Nanobody edits against a nucleotidyltransferase domain-containing protein

Target sequence: MDKHLSKTDCFSGYPKEISDIVSKLKEFYKPEMVILFGSWARGDYSEGSDVDFLIVKRTKRRPLWRRVDVRRIVGTDIPMDVVVYTPREFEELQKSGSAFLKDVLKEGKILYEKG

Starting nanobody, numbered sequentially along the chain: QVQLVESGGGLVQAGDSLRLSCAASGRTSSIRAMAWFRQAPGKEREFVAAIRLKFSITYYADSVRGRFTISKDNAKNTVNLRMNSLKSEDTAIYYCAASSGYDLGGLPYAGYYEYWGQGTQVTVSS

All structures and binding changes here are computed predictions, not measurements.

Mutant 1. Lysine 54 to tyrosine with phenylalanine 55 to leucine, both in CDR2: predicted to be favorable. Binder Lys54 forms a salt bridge with target Glu32; Tyr54 makes a hydrogen bond there instead and lies against target Glu113, Lys114 and Gly115. The smaller Leu55 keeps target Met33 and Val56 but gives up Phe55's other contacts. Binder Ile57 gains target Met33 and binder Thr58 hydrogen-bonds to target Gln94, while binder Tyr59 loses a backbone bond to the target. Neither edit can be credited alone, and both enter the incumbent.

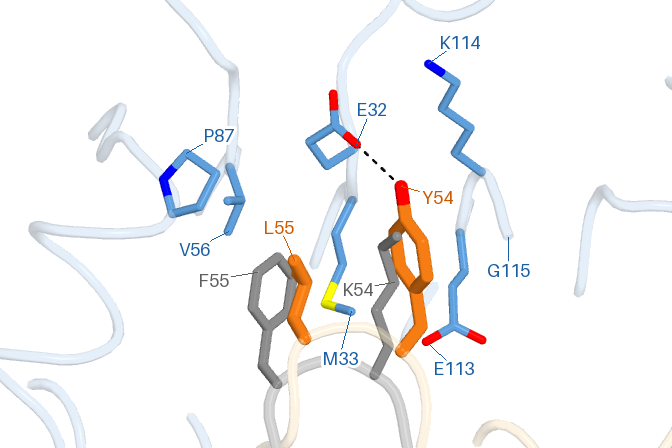
Edits at binder 54 and 55 (old side chains gray, new ones orange), with target residues in blue, including Glu32, Met33, Val56 and Glu113. Dashes in these pictures mark polar contacts in a single prediction; the description keeps to bonds found in a majority of the models.

Mutant 2. Binding after arginine 32 to leucine in CDR1 and tyrosine 54 to histidine is predicted to be much weaker. The model cannot place this mutant reliably. Leucine cannot maintain binder Arg32's salt bridge with target Glu113, and histidine offers less surface than tyrosine, so either edit could be responsible.

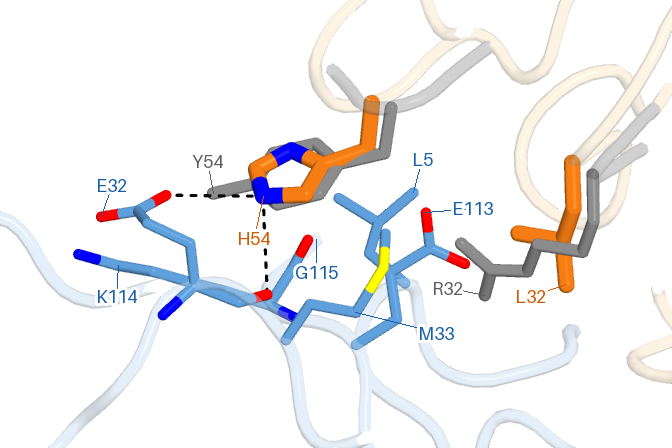
Arginine 32 to leucine and tyrosine 54 to histidine, with target Glu32, Met33 and Glu113.

Mutant 3. When leucine 55 to tryptophan and, in CDR3, aspartate 103 to serine go into the binder, predicted affinity falls sharply. No dependable complex emerges. Tryptophan may be too bulky beside target Met33 and Val56, and serine lacks the charge that pairs binder Asp103 with target Lys109.

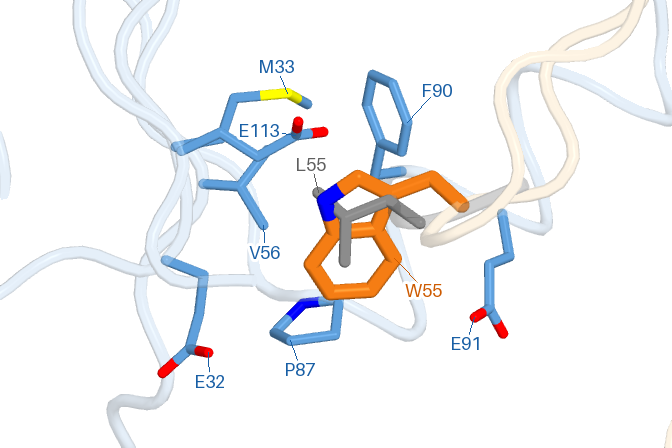
Leucine 55 to tryptophan, with target Met33, Val56, Pro87 and Phe90.

Mutant 4. The model estimates that tyrosine 54 to asparagine with leucine 104 to tyrosine greatly diminishes binding. In the incumbent, CDR3's Leu104 nestles among target Ile35, Leu105, Gly108 and Ile110, with a backbone hydrogen bond to Gly108. A long, polar-tipped ring may fit that greasy site poorly, while asparagine removes the ring at binder 54. The mutant's placement is too uncertain to check either idea.

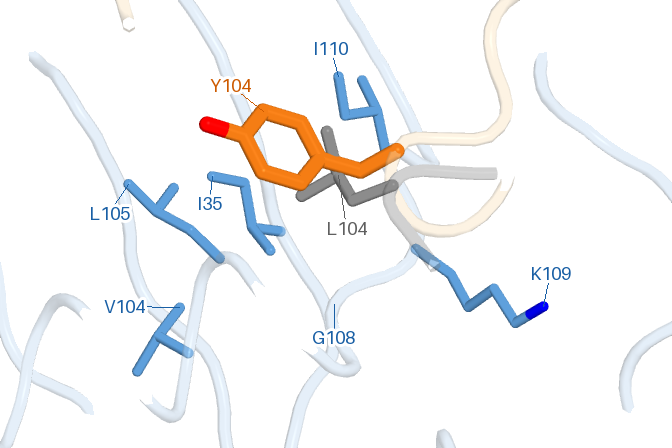
Leucine 104 to tyrosine, with target Ile35, Leu105, Gly108 and Ile110.

Mutant 5. Per the model, tyrosine 54 to glutamine with aspartate 103 to serine probably lowers affinity a great deal. Binder Gln54 retains the hydrogen bond to target Glu32 and the contact with Glu113 but no longer reaches Lys114 or Gly115. Binder Ser103 loses the salt bridge to target Lys109 and only grazes target Ser6. Binder Tyr59 regains its hydrogen bond to the backbone of target Leu105, evidently too little to compensate.

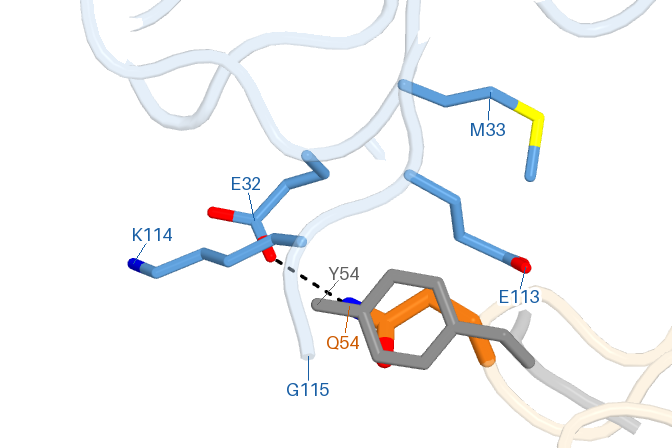
Tyrosine 54 to glutamine, with target Glu32, Glu113, Lys114 and Gly115.

Mutant 6. Tyrosine 109 to arginine with glutamate 114 to alanine, both in CDR3: favorable in the prediction. Neither binder position touches the target consistently before or after, and binder Thr58 loses one hydrogen bond to target Gln94, so the contacts do not explain the gain. The binder becomes more positive, which might suit the nearby acidic target residues, but that is conjecture. Both edits join the incumbent.

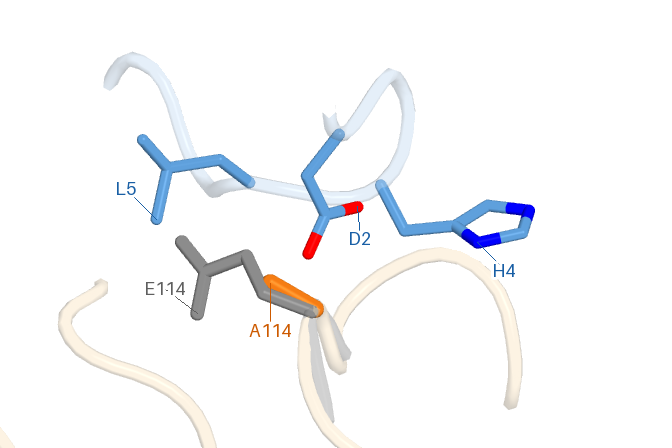
Glutamate 114 to alanine, with target Asp2, His4 and Leu5.

Mutant 7. Binding after tyrosine 115 to phenylalanine is predicted to be about the same. Neither ring at this CDR3 position makes lasting contact with the target, and the hydroxyl appears dispensable. The incumbent keeps Tyr115.

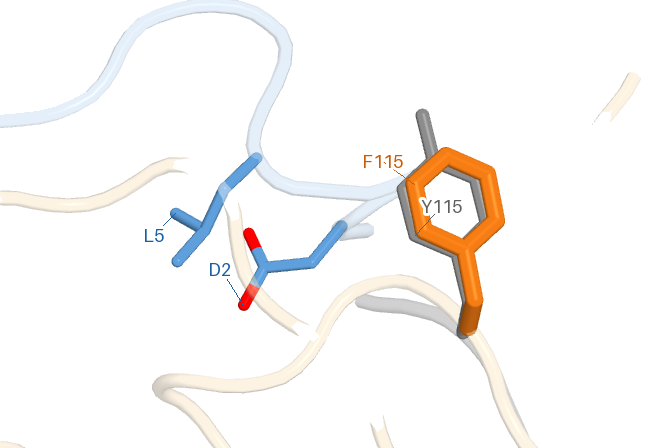
Tyrosine 115 to phenylalanine, with target Asp2 and Leu5.

Mutant 8. With aspartate 103 to serine and leucine 104 to lysine in the binder, expected affinity drops steeply. The model finds no trustworthy binding arrangement. The edits remove the charge facing target Lys109 and put a positive one where leucine meets target Ile35, Leu105 and Ile110. Burying a charge in such a patch is usually costly, though the two effects are not separated here.

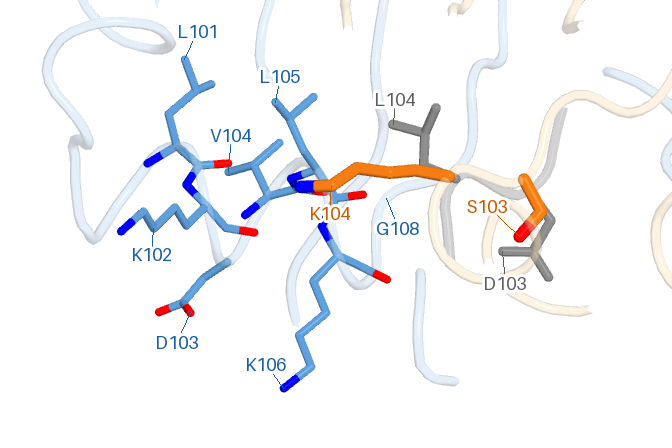
Aspartate 103 to serine and leucine 104 to lysine, overlaid on the incumbent's pose, with target Val104, Leu105, Lys106 and Gly108.

Mutant 9. The model estimates that arginine 52 to glutamate, in CDR2, severely diminishes binding. Binder Arg52 rests against target Ile110 and forms a salt bridge with target Glu113. Glu52 instead brings a negative charge close to that carboxylate. The binder moves, and its Ile57 loses target Met33. With only one edit, replacing attraction by repulsion is the likely cause.

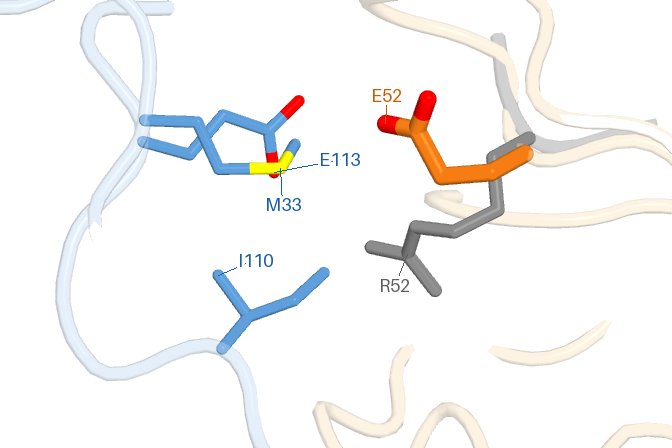
Arginine 52 to glutamate, with target Met33, Ile110 and Glu113.

Mutant 10. Per the model, arginine 52 to phenylalanine with tyrosine 54 to leucine probably lowers affinity substantially. The complex is too uncertain to read contacts from. Neither new side chain can donate a hydrogen bond, so target Glu113 and Glu32 would each lose a polar partner. That is a plausible cost, but it cannot be divided between the edits.

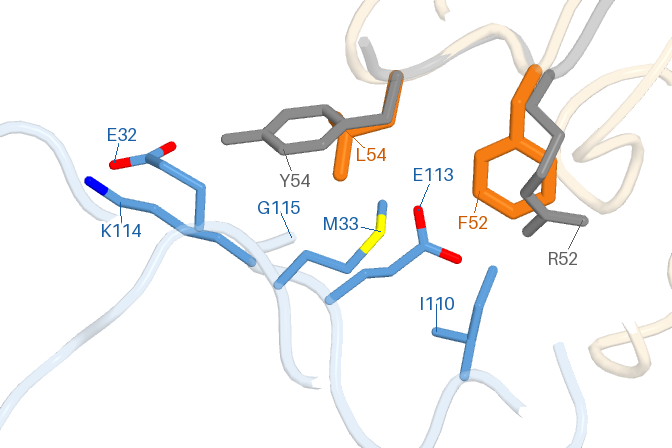
Arginine 52 to phenylalanine and tyrosine 54 to leucine, with target Glu32, Met33, Ile110 and Glu113.

Mutant 11. Arginine 32 to tyrosine with isoleucine 57 to asparagine: predicted to be strongly unfavorable. The model settles on no convincing placement. In the incumbent, CDR2's Ile57 covers target Met33, Phe90 and Leu105, a nonpolar surface with little to offer an amide. Tyrosine at binder 32 also forfeits the salt bridge to target Glu113, so the blame may be shared.

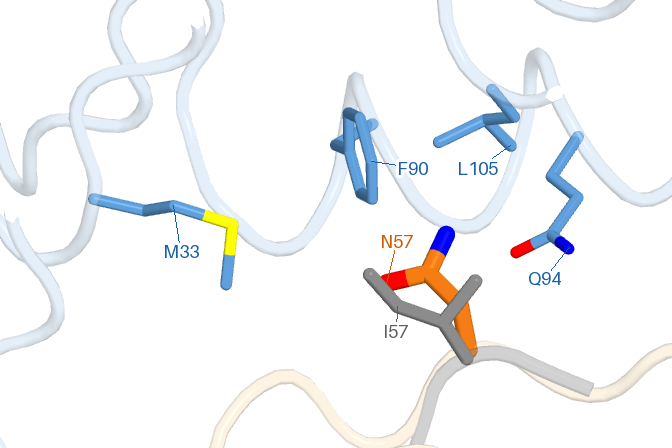
Isoleucine 57 to asparagine, overlaid on the incumbent's pose, with target Met33, Phe90, Gln94 and Leu105.

Mutant 12. Binding after leucine 104 to isoleucine is modelled as weaker. Binder Ile104 still touches target Ile35, Leu105 and Ile110, but it loses both the contact with target Gly108 and the backbone hydrogen bond to it. The two side chains are equally large and similarly greasy, so shape seems to matter. Branching next to the backbone may keep the loop from approaching that glycine.

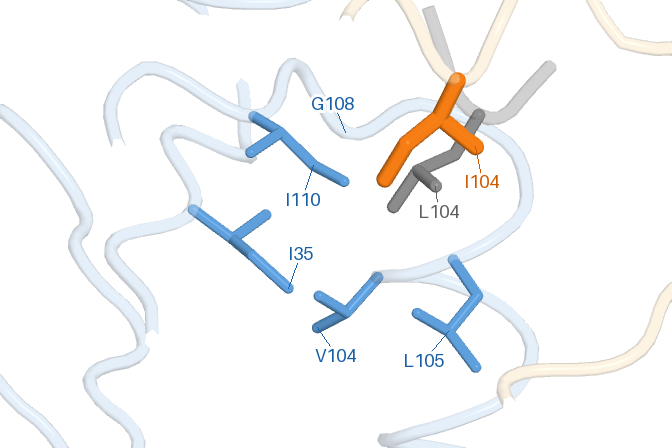
Leucine 104 to isoleucine, with target Ile35, Leu105, Gly108 and Ile110.

Mutant 13. When leucine 104 to serine and tyrosine 115 to valine go into the binder, computed affinity falls a long way. Binder Ser104 keeps only target Ile110. The binder repositions, and its Tyr102 loses both its contact and its backbone hydrogen bond with Ile110. Vacating the hydrophobic site probably loosens this stretch of CDR3, although binder Val115, which stays off the target, could contribute indirectly.

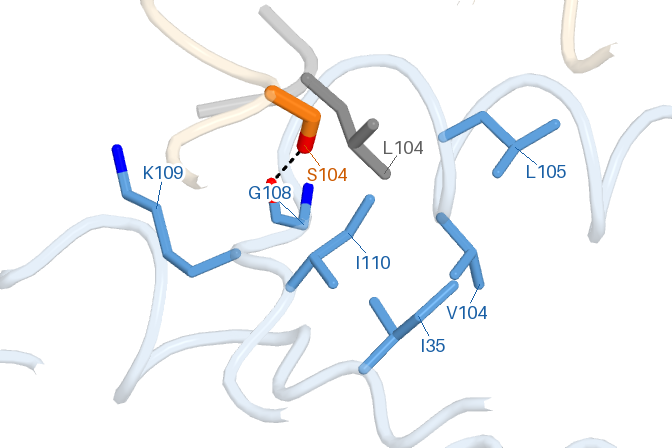
Leucine 104 to serine, with target Ile35, Leu105, Gly108 and Ile110.

Mutant 14. The model estimates that tyrosine 102 to tryptophan with tyrosine 113 to leucine, both in CDR3, diminishes binding. Binder Tyr102 lies against target Cys10 and Ile110, whereas Trp102 holds no stable contact. The binder sits differently: its Asp103 loses target Lys109, and its Leu104 loses target Ile35 and Leu105. The larger ring may displace the loop, but the edit at binder 113, which has no persistent target contact in either form, may matter too.

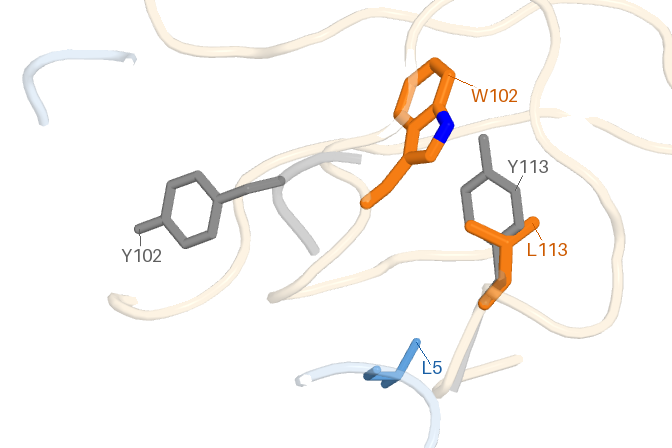
Tyrosine 102 to tryptophan and tyrosine 113 to leucine, with the incumbent overlaid on the new pose and target Leu5 drawn.

Mutant 15. Per the model, tyrosine 113 to phenylalanine probably lowers affinity. Neither residue engages the target steadily, so the contacts give no explanation. The hydroxyl may help hold CDR3 in shape. This result is also a reason not to blame tryptophan alone for the previous mutant.

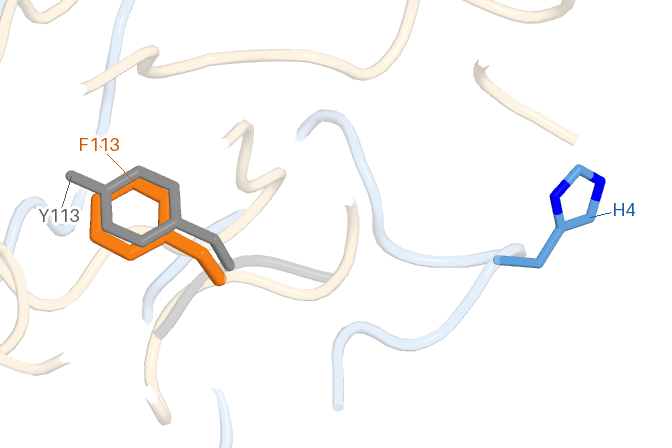
Tyrosine 113 to phenylalanine, with target His4.

Mutant 16. Arginine 52 to tyrosine: predicted to be favorable. Binder Tyr52 trades the salt bridge with target Glu113 for a hydrogen bond and lies against target Met33, Ile110 and Glu113. The binder's position adjusts, and its Tyr54 now reaches Met33 as well. Tyrosine seems to suit this mixed site because its ring covers nonpolar surface while its hydroxyl satisfies the carboxylate. Glutamate repels that group, and phenylalanine, tried only in a pair, has no hydroxyl to offer it. Tyr52 enters the incumbent.

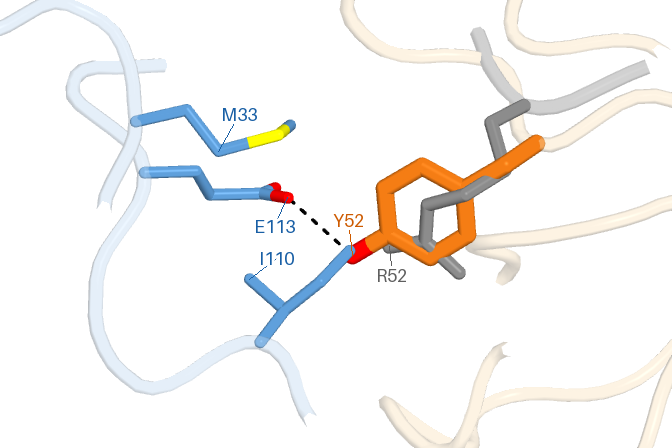
Arginine 52 to tyrosine, with target Met33, Ile110 and Glu113.

Mutant 17. Binding after glycine 101 to tyrosine, in CDR3, is expected to be much weaker. Neither residue has a regular partner on the target, so direct contacts do not account for the drop. Glycine may permit a backbone shape, or leave room, that the neighboring binder residues 102 to 104 need.

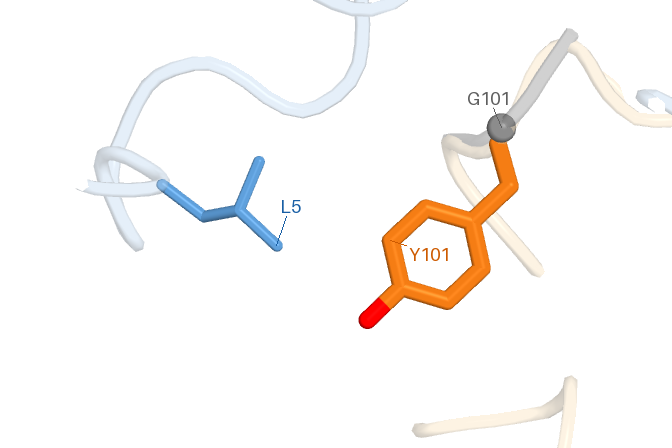
Glycine 101 to tyrosine, with target Leu5.

Mutant 18. With tyrosine 102 to histidine in the binder, predicted affinity falls. Binder His102 preserves the contacts with target Cys10 and Ile110 and the backbone hydrogen bond to Ile110, so no lost partner explains the result. Its smaller, more polar ring may simply cover these nonpolar residues less well.

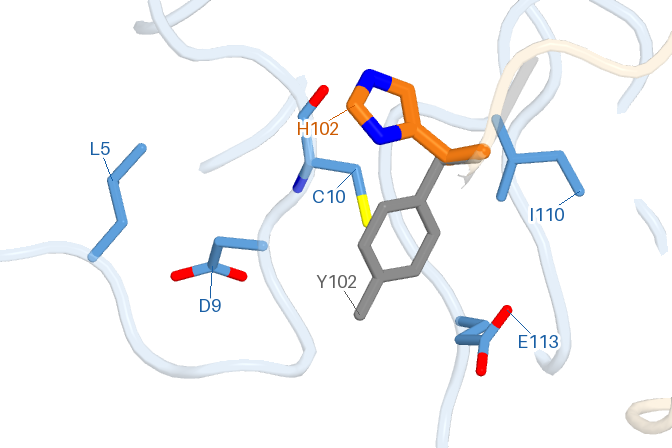
Tyrosine 102 to histidine, with target Asp9, Cys10, Ile110 and Glu113.

The best design overall is mutant 16, which carries Tyr52, Tyr54, Leu55, Arg109 and Ala114. It is predicted to bind far better than the starting nanobody, and its interface is modelled with confidence.

Final sequence: QVQLVESGGGLVQAGDSLRLSCAASGRTSSIRAMAWFRQAPGKEREFVAAIYLYLSITYYADSVRGRFTISKDNAKNTVNLRMNSLKSEDTAIYYCAASSGYDLGGLPRAGYYAYWGQGTQVTVSS

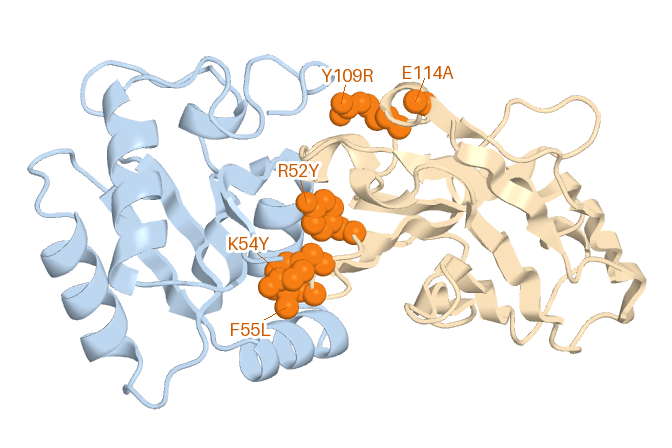
The final complex, with the target pale blue, the binder pale orange and the side chains that differ from the start as orange spheres.

The predictions favor a binder that covers the target's hydrophobic strand and helix surfaces while giving the adjacent glutamates polar partners. In CDR2, that means tyrosines at binder 52 and 54, which hydrogen-bond to target Glu113 and Glu32 respectively and both touch Met33. Binder Leu55 and Ile57 supply aliphatic contact with target Met33, Val56, Phe90 and Leu105, and CDR1's Arg32 keeps a salt bridge to Glu113. The evidence for binder 32, 54, 55 and 57 comes only from paired edits.

In CDR3, the predictions favor leucine at binder 104, where even isoleucine does worse, and tyrosine at 102. These make backbone hydrogen bonds to target Gly108 and Ile110 respectively. Between them, binder Asp103 pairs with target Lys109; every mutant with serine there fares much worse, though each carries a second edit.

The predictions disfavor a negative charge beside target Glu113 and suggest avoiding polar or oversized replacements at the hydrophobic contacts. They also favor keeping binder Gly101 and Tyr113 and the Arg109 and Ala114 pair, although none of these holds a lasting contact with the target.